Student: The target is DNA polymerase IV 2 from an unclassified Arthrobacter.

Target sequence: MDDTPWVARGHSRETTFQHDLTDPAEVEDAVRELAAHVLEDVVAEGRPVIGLTLKVRYAPFLTTTQGRKIPETFDRDEILARALDLAAGIEAGRPIRLLGLRAEMAMPGDARKGHTPTRGGW

Starting minibinder sequence: QITINYGMSFEEFMKHLIPLAREFLDYLLKENGGELTAKVIMEFINFIADELLDWIYDNYYLDDDQ

Predicted complex (target, then binder):
């Protein structure tokens, strides 16, 4: 039996906007901010990202998700670029109530080559 | 605006989900003439299930090797 401890499969942040977003520049800024928060969570967890999922709720209650697998990575610029690629699928001109971003991480013990979890003691 | 971290406890998640679910039910009823049909109930339950699956995804427990 494997004594693998409980671990989060991914880290997610989502924002519900007080005023629905319609401006593409505001949408991009919101995705960048979500990616920054998710990256902080990934760095704190210490496992590389293997997938991203973007959640969009168009006002009032039309929710969509779109995901993509990515090669195992800790590269902030790559993760942000892949998040922005997902954002390009957002329907222009339709008011957005909520944006969410989830990073799926590699499982512990199998993520050793793209990741620096260090052993304690040094 | 409100940003949530899906790594939150289930109790904290439910505090966000319950008001949202009430709002969605009100929306569904308005869209369906105020009538609580099987269709409305199904859509309501599916919405809740989808939101719960989002939380479960970030908090899935492992009990053996993958």
């Amino acid at each position: 039996m494997d004594d693998t401890p409980w671990v989060a499969r991914g880290h997610s942040r989502e924002t519900t906007f007080q005023h629905d977003l319609t401006d593409p520049a505001e949408v991009e800024d919101a995705v960048r901010e979500l990616a920054a928060h998710v990256l902080e969570d990934v760095v704190a967890e210490g496992r590389p990202v293997i997938g991203l999922t973007l959640k969009v709720r168009y006002a009032p209650f039309l929710t969509t998700t779109q995901g993509r697998k990515i090669p195992e990575t800790f590269d902030r610029d790559e993760i942000l670029a892949r998040a922005l690629d997902l954002a390009a699928g957002i329907e222009a001109g339709r008011p957005i109530r909520l944006l969410g971003l989830r990073a799926e991480m590699a499982m512990p013990g199998d993520a050793r080559k793209g990741h620096t979890p260090t052993r304690g003691g040094w | 605006q409100i940003t949530i971290n899906y790594g939150m406890s289930f109790e904290e998640f439910m505090k966000h989900l319950i008001p949202l679910a009430r709002e969605f039910l009100d929306y569904l009823l308005k869209e369906n003439g105020g009538e609580l049909t099987a269709k409305v109930i199904m859509e309501f339950i599916n919405f809740i299930a989808d939101e719960l699956l989002d939380w479960i995804y970030d908090n899935y427990y492992l009990d053996d090797d993958q």

Tutor: Every structure and binding outcome here is a computer prediction, not a measurement.

Student: Would the binder bind better or worse after Glu23Asp/Tyr27Ala/Asp63Lys?

Tutor: Worse, by prediction, so the starting sequence stays as the parent, the best design so far. In the binder's first helix, Glu23 rests against the target's Phe61, and Tyr27 against its Pro60 and Phe61. The binder's loop residue Asp63 has no steady partner. The edited design cannot be placed reliably on the target. Shortening both helix side chains may uncover that target loop, but the edits are not separated.

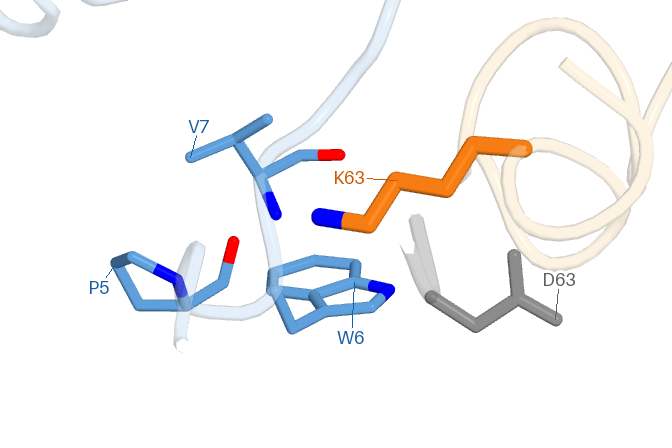
Asp63Lys overlaid on the parent's pose, with the old side chain gray, the new one orange, and target Pro5, Trp6 and Val7 blue. Only one of the repeated predictions is pictured each time, with dashes for its possible hydrogen bonds; the text follows the consensus of the predictions, so the two can differ.

Student: What does Phe47Tyr/Leu62Trp do to affinity for the target?

Tutor: It is predicted to reduce it. Phe47, in the binder's second helix, lies against target Arg57 and Phe61, while the binder's loop residue Leu62 makes no lasting contact. No dependable pose emerges after the edits. The added hydroxyl may fit poorly at position 47, though the bulky tryptophan could also matter.

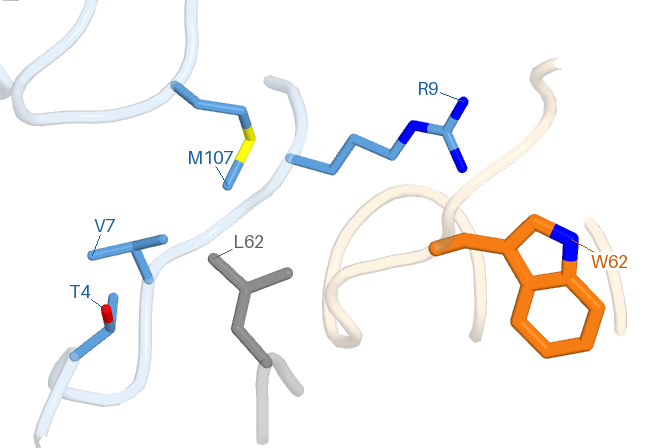
Leu62Trp overlaid on the parent's pose, near target Thr4, Val7, Arg9 and Met107.

Student: I need a binder at least as good as the parent. Does Glu23Trp/Asp54Trp/Tyr57Asp clear that bar?

Tutor: No, it is expected to fall short. Besides altering Glu23 next to target Phe61, it replaces two second-helix residues: Asp54, salt-bridged to target Lys55, and Tyr57, which touches and hydrogen-bonds to target Arg9. The new contacts are uncertain, but losing those polar pairings is a plausible cost.

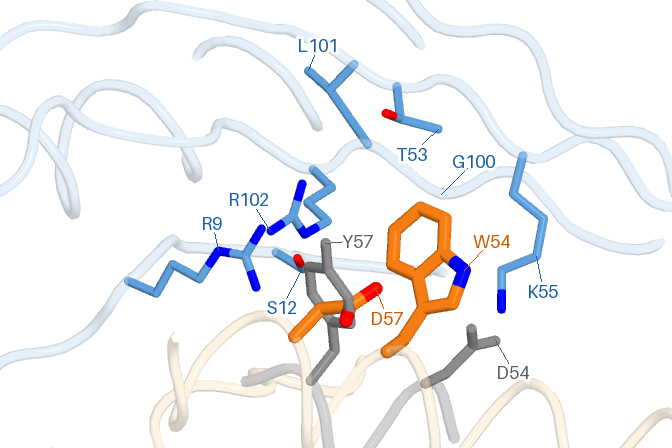
Asp54Trp/Tyr57Asp with target Arg9, Ser12, Lys55 and Arg102.

Student: Is Ile2Gln/Phe47Tyr/Leu62Asn expected to enhance or reduce affinity?

Tutor: It is expected to reduce it, and its placement is unresolved. Ile2, in the binder's first strand, pairs with target Thr16 through the backbone, which glutamine could in principle also do. Phe47Tyr, beside target Arg57 and Phe61, again appears in a poorer design, but its companion edits prevent assigning blame.

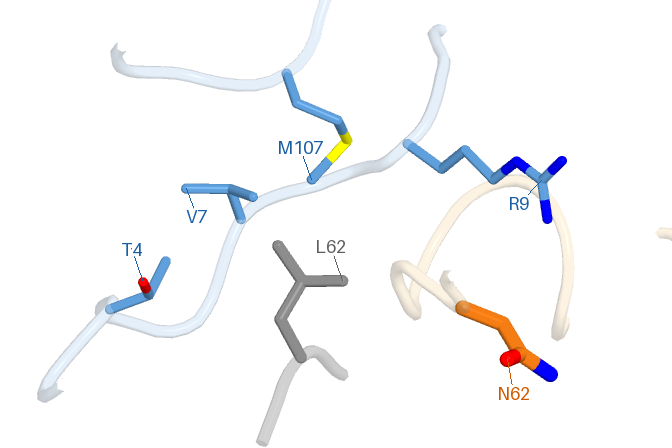
Leu62Asn overlaid on the parent's pose, near target Thr4, Val7, Arg9 and Met107.

Student: Would binding be better or worse after Leu20Tyr alone?

Tutor: Worse, the prediction suggests. Leu20 is another first-helix residue touching target Phe61. With tyrosine there, no convincing bound arrangement appears. The larger, more polar side chain may crowd a spot that suits a compact hydrophobic one.

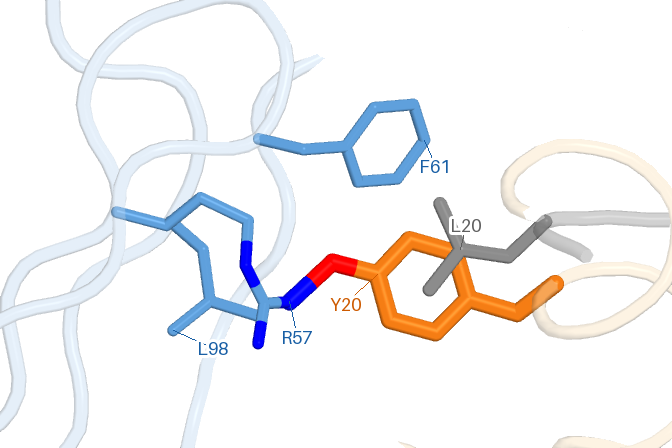
Leu20Tyr with target Arg57, Phe61 and Leu98.

Student: What does Tyr57Trp do to affinity?

Tutor: It leaves predicted affinity about the same, so the parent is kept. The binder's Tyr57 lies against target Arg9 and Arg102 and hydrogen-bonds to Arg9. Tryptophan loses that bond, keeps both neighbours and also reaches target Gly10 and Glu104. Binder Asp54 also no longer sits near the like charge of target Glu14. Either aromatic ring seems an acceptable partner for these arginines.

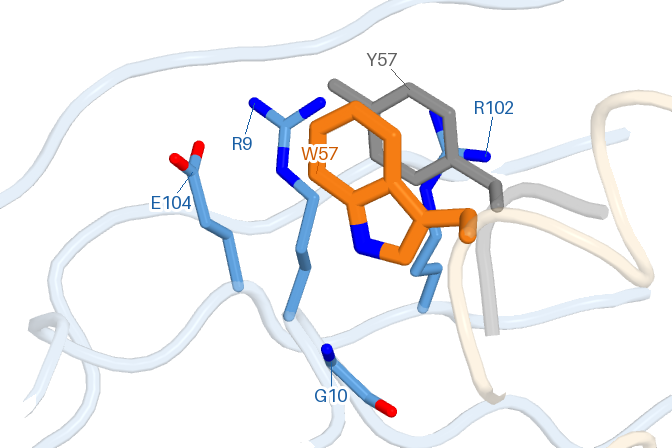
Tyr57Trp with target Arg9, Gly10, Arg102 and Glu104.

Student: Does Gln1Asn/Glu11Asp/Phe24Tyr at least match the parent?

Tutor: Yes, it surpasses it in predicted binding and becomes the parent. At the binder's tip, Asn1 keeps glutamine's contacts with target Thr15 and Phe17 and adds a hydrogen bond to the backbone of target Gln18. In the first helix, Tyr24 meets target Phe61 as phenylalanine does, and position 11 has no steady contact either way.

Elsewhere, binder Tyr61 settles against target Arg9, binder Asp64 forms a salt bridge with that arginine, and binder Asp54 is no longer close to target Glu14. Any of these may help, and no single edit can take the credit.

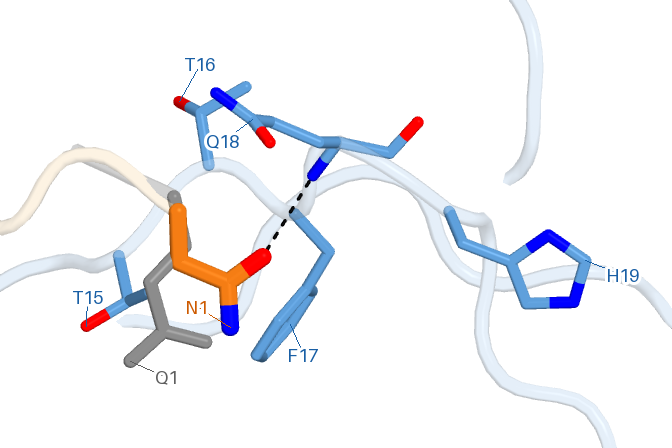
Gln1Asn with target Thr15, Phe17 and Gln18.

Student: Is Tyr27Gln expected to be affinity-enhancing or affinity-reducing?

Tutor: It is expected to be strongly reducing. The binder's Tyr27 covers target Pro60 and Phe61, and with glutamine the binder finds no trustworthy pose. An aromatic ring offers a broad face to both proline and phenylalanine, which a flexible polar amide probably cannot replace.

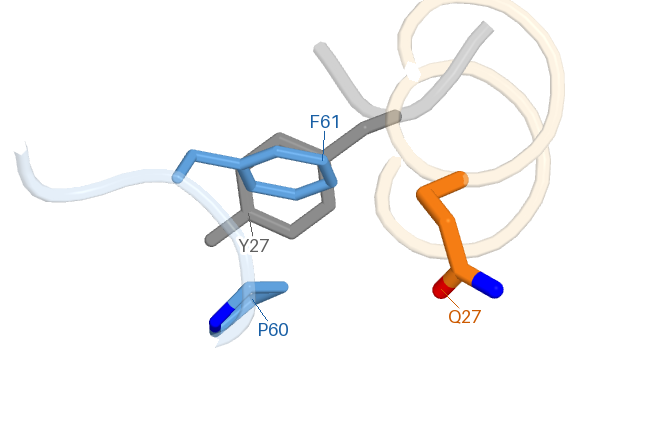
Tyr27Gln with target Pro60 and Phe61.

Student: Would the binder do better or worse with Ile4Lys/Tyr6Gln/Tyr61Trp?

Tutor: Worse, as modelled, and it sits differently. In the parent, Ile4 and Tyr6 make backbone hydrogen bonds to target Glu14 and Ser12 respectively, and both touch Glu14, with Tyr6 also hydrogen-bonding to it. Lys4 and Gln6 instead hydrogen-bond to target His11. Lys4 gains a salt bridge to target Asp41 but lies against the positive target Arg13.

In the binder's second strand, Trp61 keeps target Arg9 and Met107 as neighbours while trading Pro117 for Val7 and Ala8. Binder Asn1 loses its hold on target Phe17 and Gln18. The new contacts apparently do not compensate for the disrupted strand pairing.

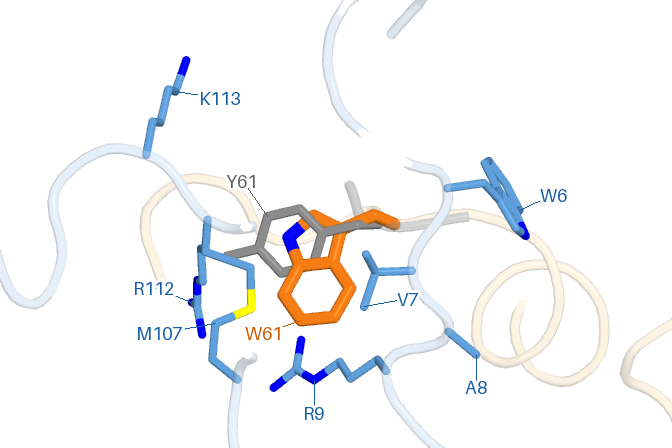
Tyr61Trp with target Val7, Ala8, Arg9 and Met107.

Student: What happens to affinity with Tyr24Phe/Tyr27Gln?

Tutor: Computed affinity drops. Both binder tyrosines touch target Phe61 in the parent, and Tyr27 also touches target Pro60. The replacements cannot be located with confidence. Since Tyr27Gln is harmful alone, it is the likely cause. The contacts do not explain why this pair fares less badly.

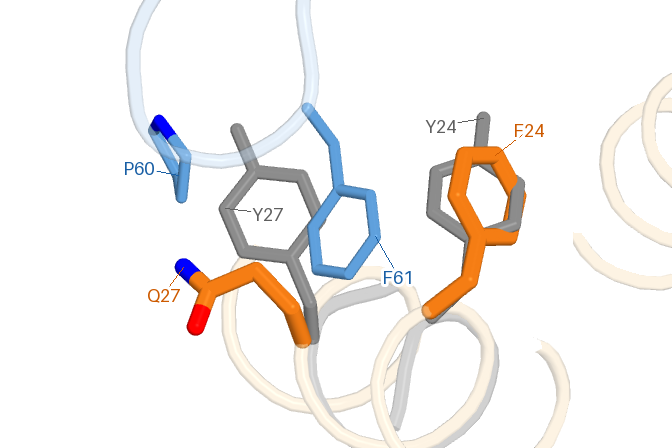
Tyr24Phe/Tyr27Gln overlaid on the parent's pose, with target Pro60 and Phe61.

Student: Is Ile2Phe/Tyr27Lys/Glu51Arg at least as good as the parent?

Tutor: No, it is predicted to fall far short, with no settled binding position. It changes the strand residue paired with target Thr16 and again removes the ring over target Pro60 and Phe61. It also reverses the charge of second-helix Glu51, which, despite nearby target Glu14, forms salt bridges with target Lys55 and Arg57. Arginine could repel both, although its share of the loss is unknown.

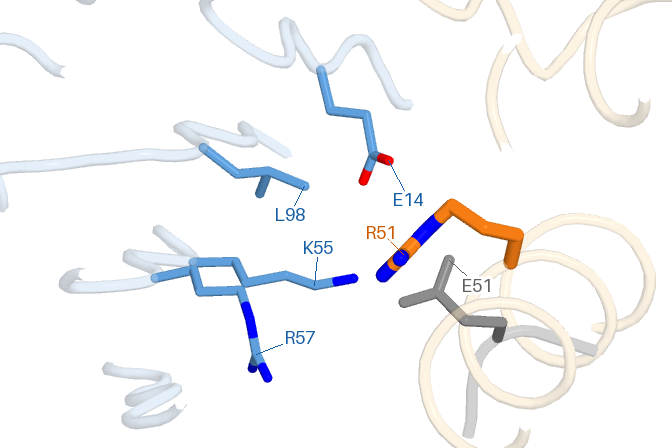
Glu51Arg with target Glu14, Lys55 and Arg57.

Student: Should Ile2Arg/Asn5Asp enhance or reduce affinity?

Tutor: It is expected to enhance it, and both edits pass into the parent. Arg2 preserves the backbone bond to target Thr16. Further along the binder's first strand, Asp5 touches target Arg13 as asparagine does, but adds a salt bridge. Gaining a complementary charge with little change in shape is an appealing explanation, though Arg2 may contribute too.

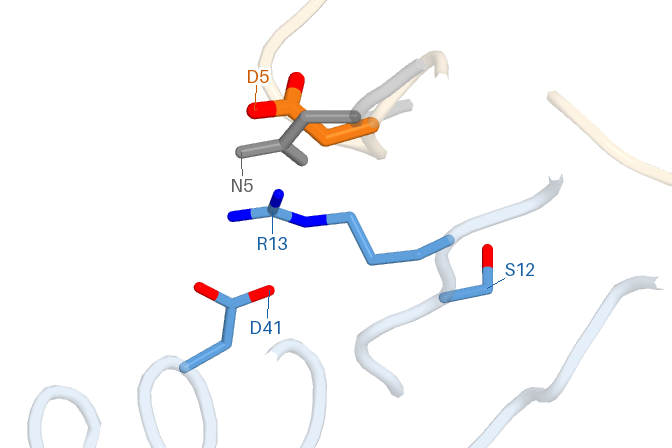
Asn5Asp with target Ser12, Arg13 and Asp41.

Student: Would binding be better or worse after Tyr6Gln by itself?

Tutor: Worse, according to the prediction. In this parent, Tyr6, in the loop after the first strand, makes a backbone hydrogen bond to target Ser12. Glutamine keeps it, rests against Ser12 and hydrogen-bonds to target Glu14. The contacts therefore do not account for the decline.

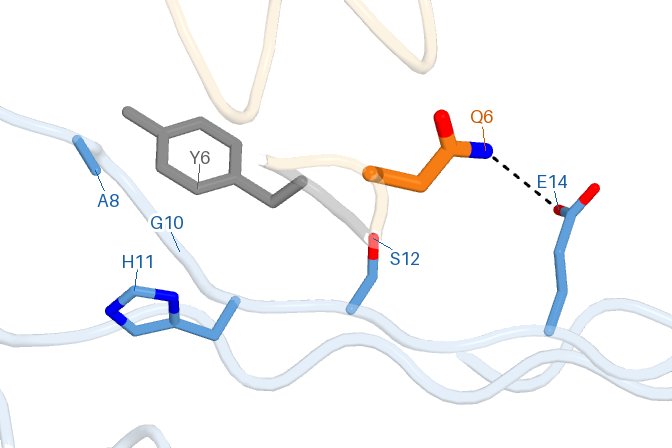
Tyr6Gln with target His11, Ser12 and Glu14.

Student: What does Asn59Arg do to affinity?

Tutor: It raises predicted affinity greatly, and this design becomes the parent. Position 59, in the binder's second strand, touches target Trp6 before and after, but the binder repositions. Its Asp58 gains backbone hydrogen bonds with target Arg9 and Gly10 and nestles against Gly10, while its Tyr57 stops resting on target Arg9 and Arg102. Arginine can stack favourably on tryptophan, so that and the added backbone pairing may underlie the gain.

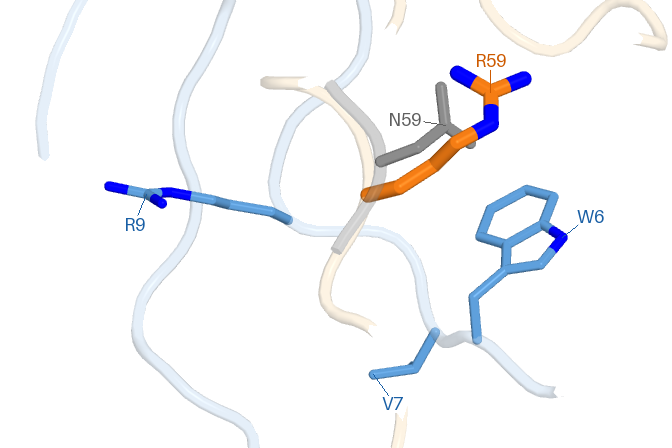
Asn59Arg with target Trp6, Val7 and Arg9.

Student: Does Phe47Tyr alone clear the bar this parent sets?

Tutor: No, its predicted binding falls far below. The binder's Phe47 sits against target Arg57 and Phe61, whereas tyrosine only grazes Arg57. The binder moves, and its Tyr57 gains a backbone hydrogen bond to target Arg102. The only chemical difference is a hydroxyl, which suggests that this site lacks either room or a suitable partner for it.

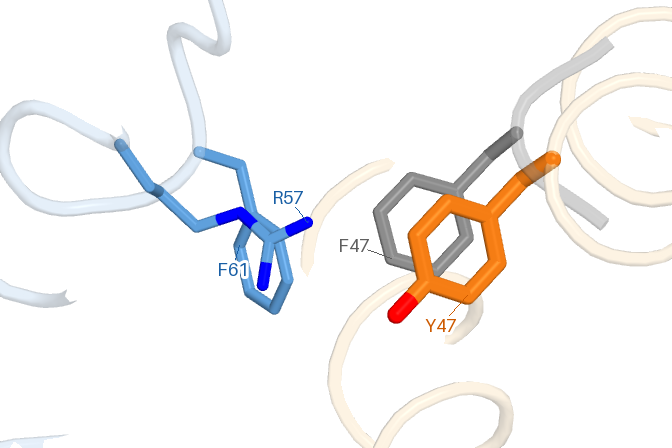
Phe47Tyr with target Arg57 and Phe61.

Student: Is Phe10Leu/Phe47Ile expected to enhance or reduce affinity?

Tutor: It is expected to reduce it sharply, so the parent stays. The binder's Ile47 still touches target Phe61 but loses target Arg57. In the first helix, Leu10 makes a backbone hydrogen bond to target Asp2, where Phe10 has no steady contact. Branched isoleucine may be a poor substitute for a flat ring against arginine, though Phe10Leu could also disturb the binder's own fold.

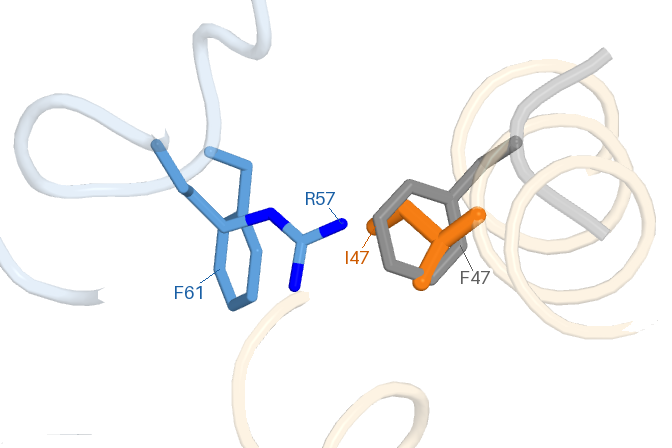
Phe47Ile with target Arg57 and Phe61.

Student: Which design is best overall?

Tutor: The one carrying Gln1Asn/Ile2Arg/Asn5Asp/Glu11Asp/Phe24Tyr/Asn59Arg. It is predicted to bind far better than the start, with a confidently modelled interface.

Its sequence is: NRTIDYGMSFDEFMKHLIPLAREYLDYLLKENGGELTAKVIMEFINFIADELLDWIYDRYYLDDDQ

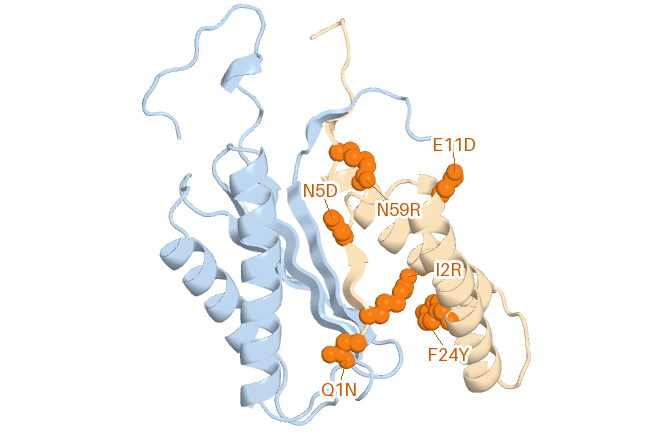
The whole final complex, with the target pale blue, the binder pale orange and side chains that differ from the start as orange spheres.

Student: What does this target want from a binder?

Tutor: The predictions favor backbone pairing along two stretches. Binder positions 2, 4 and 6 pair with target Thr16, Glu14 and Ser12, while binder Asp58, Tyr60 and Leu62 pair along target Pro5 to Gly10. Single edits support tyrosine at binder position 6 and especially arginine at 59, beside target Trp6. Asparagine at 1 and aspartate at 5, the latter facing target Arg13, look useful, though both arrive with other edits.

They also favor enclosing target Phe61 with an aromatic ring at binder position 27 and phenylalanine at 47, with leucine kept at 20 and a ring at 24. The best design retains acids at 51 and 54, facing the patch of target Lys55, Arg57 and Arg102. Binder position 57 accepts tyrosine or tryptophan, at least in the starting design.

The predictions argue against tyrosine at binder positions 20 or 47 and glutamine at 6 or 27. Less directly, they discourage removing those acids or disturbing the first strand's pairing, even in exchange for new contacts.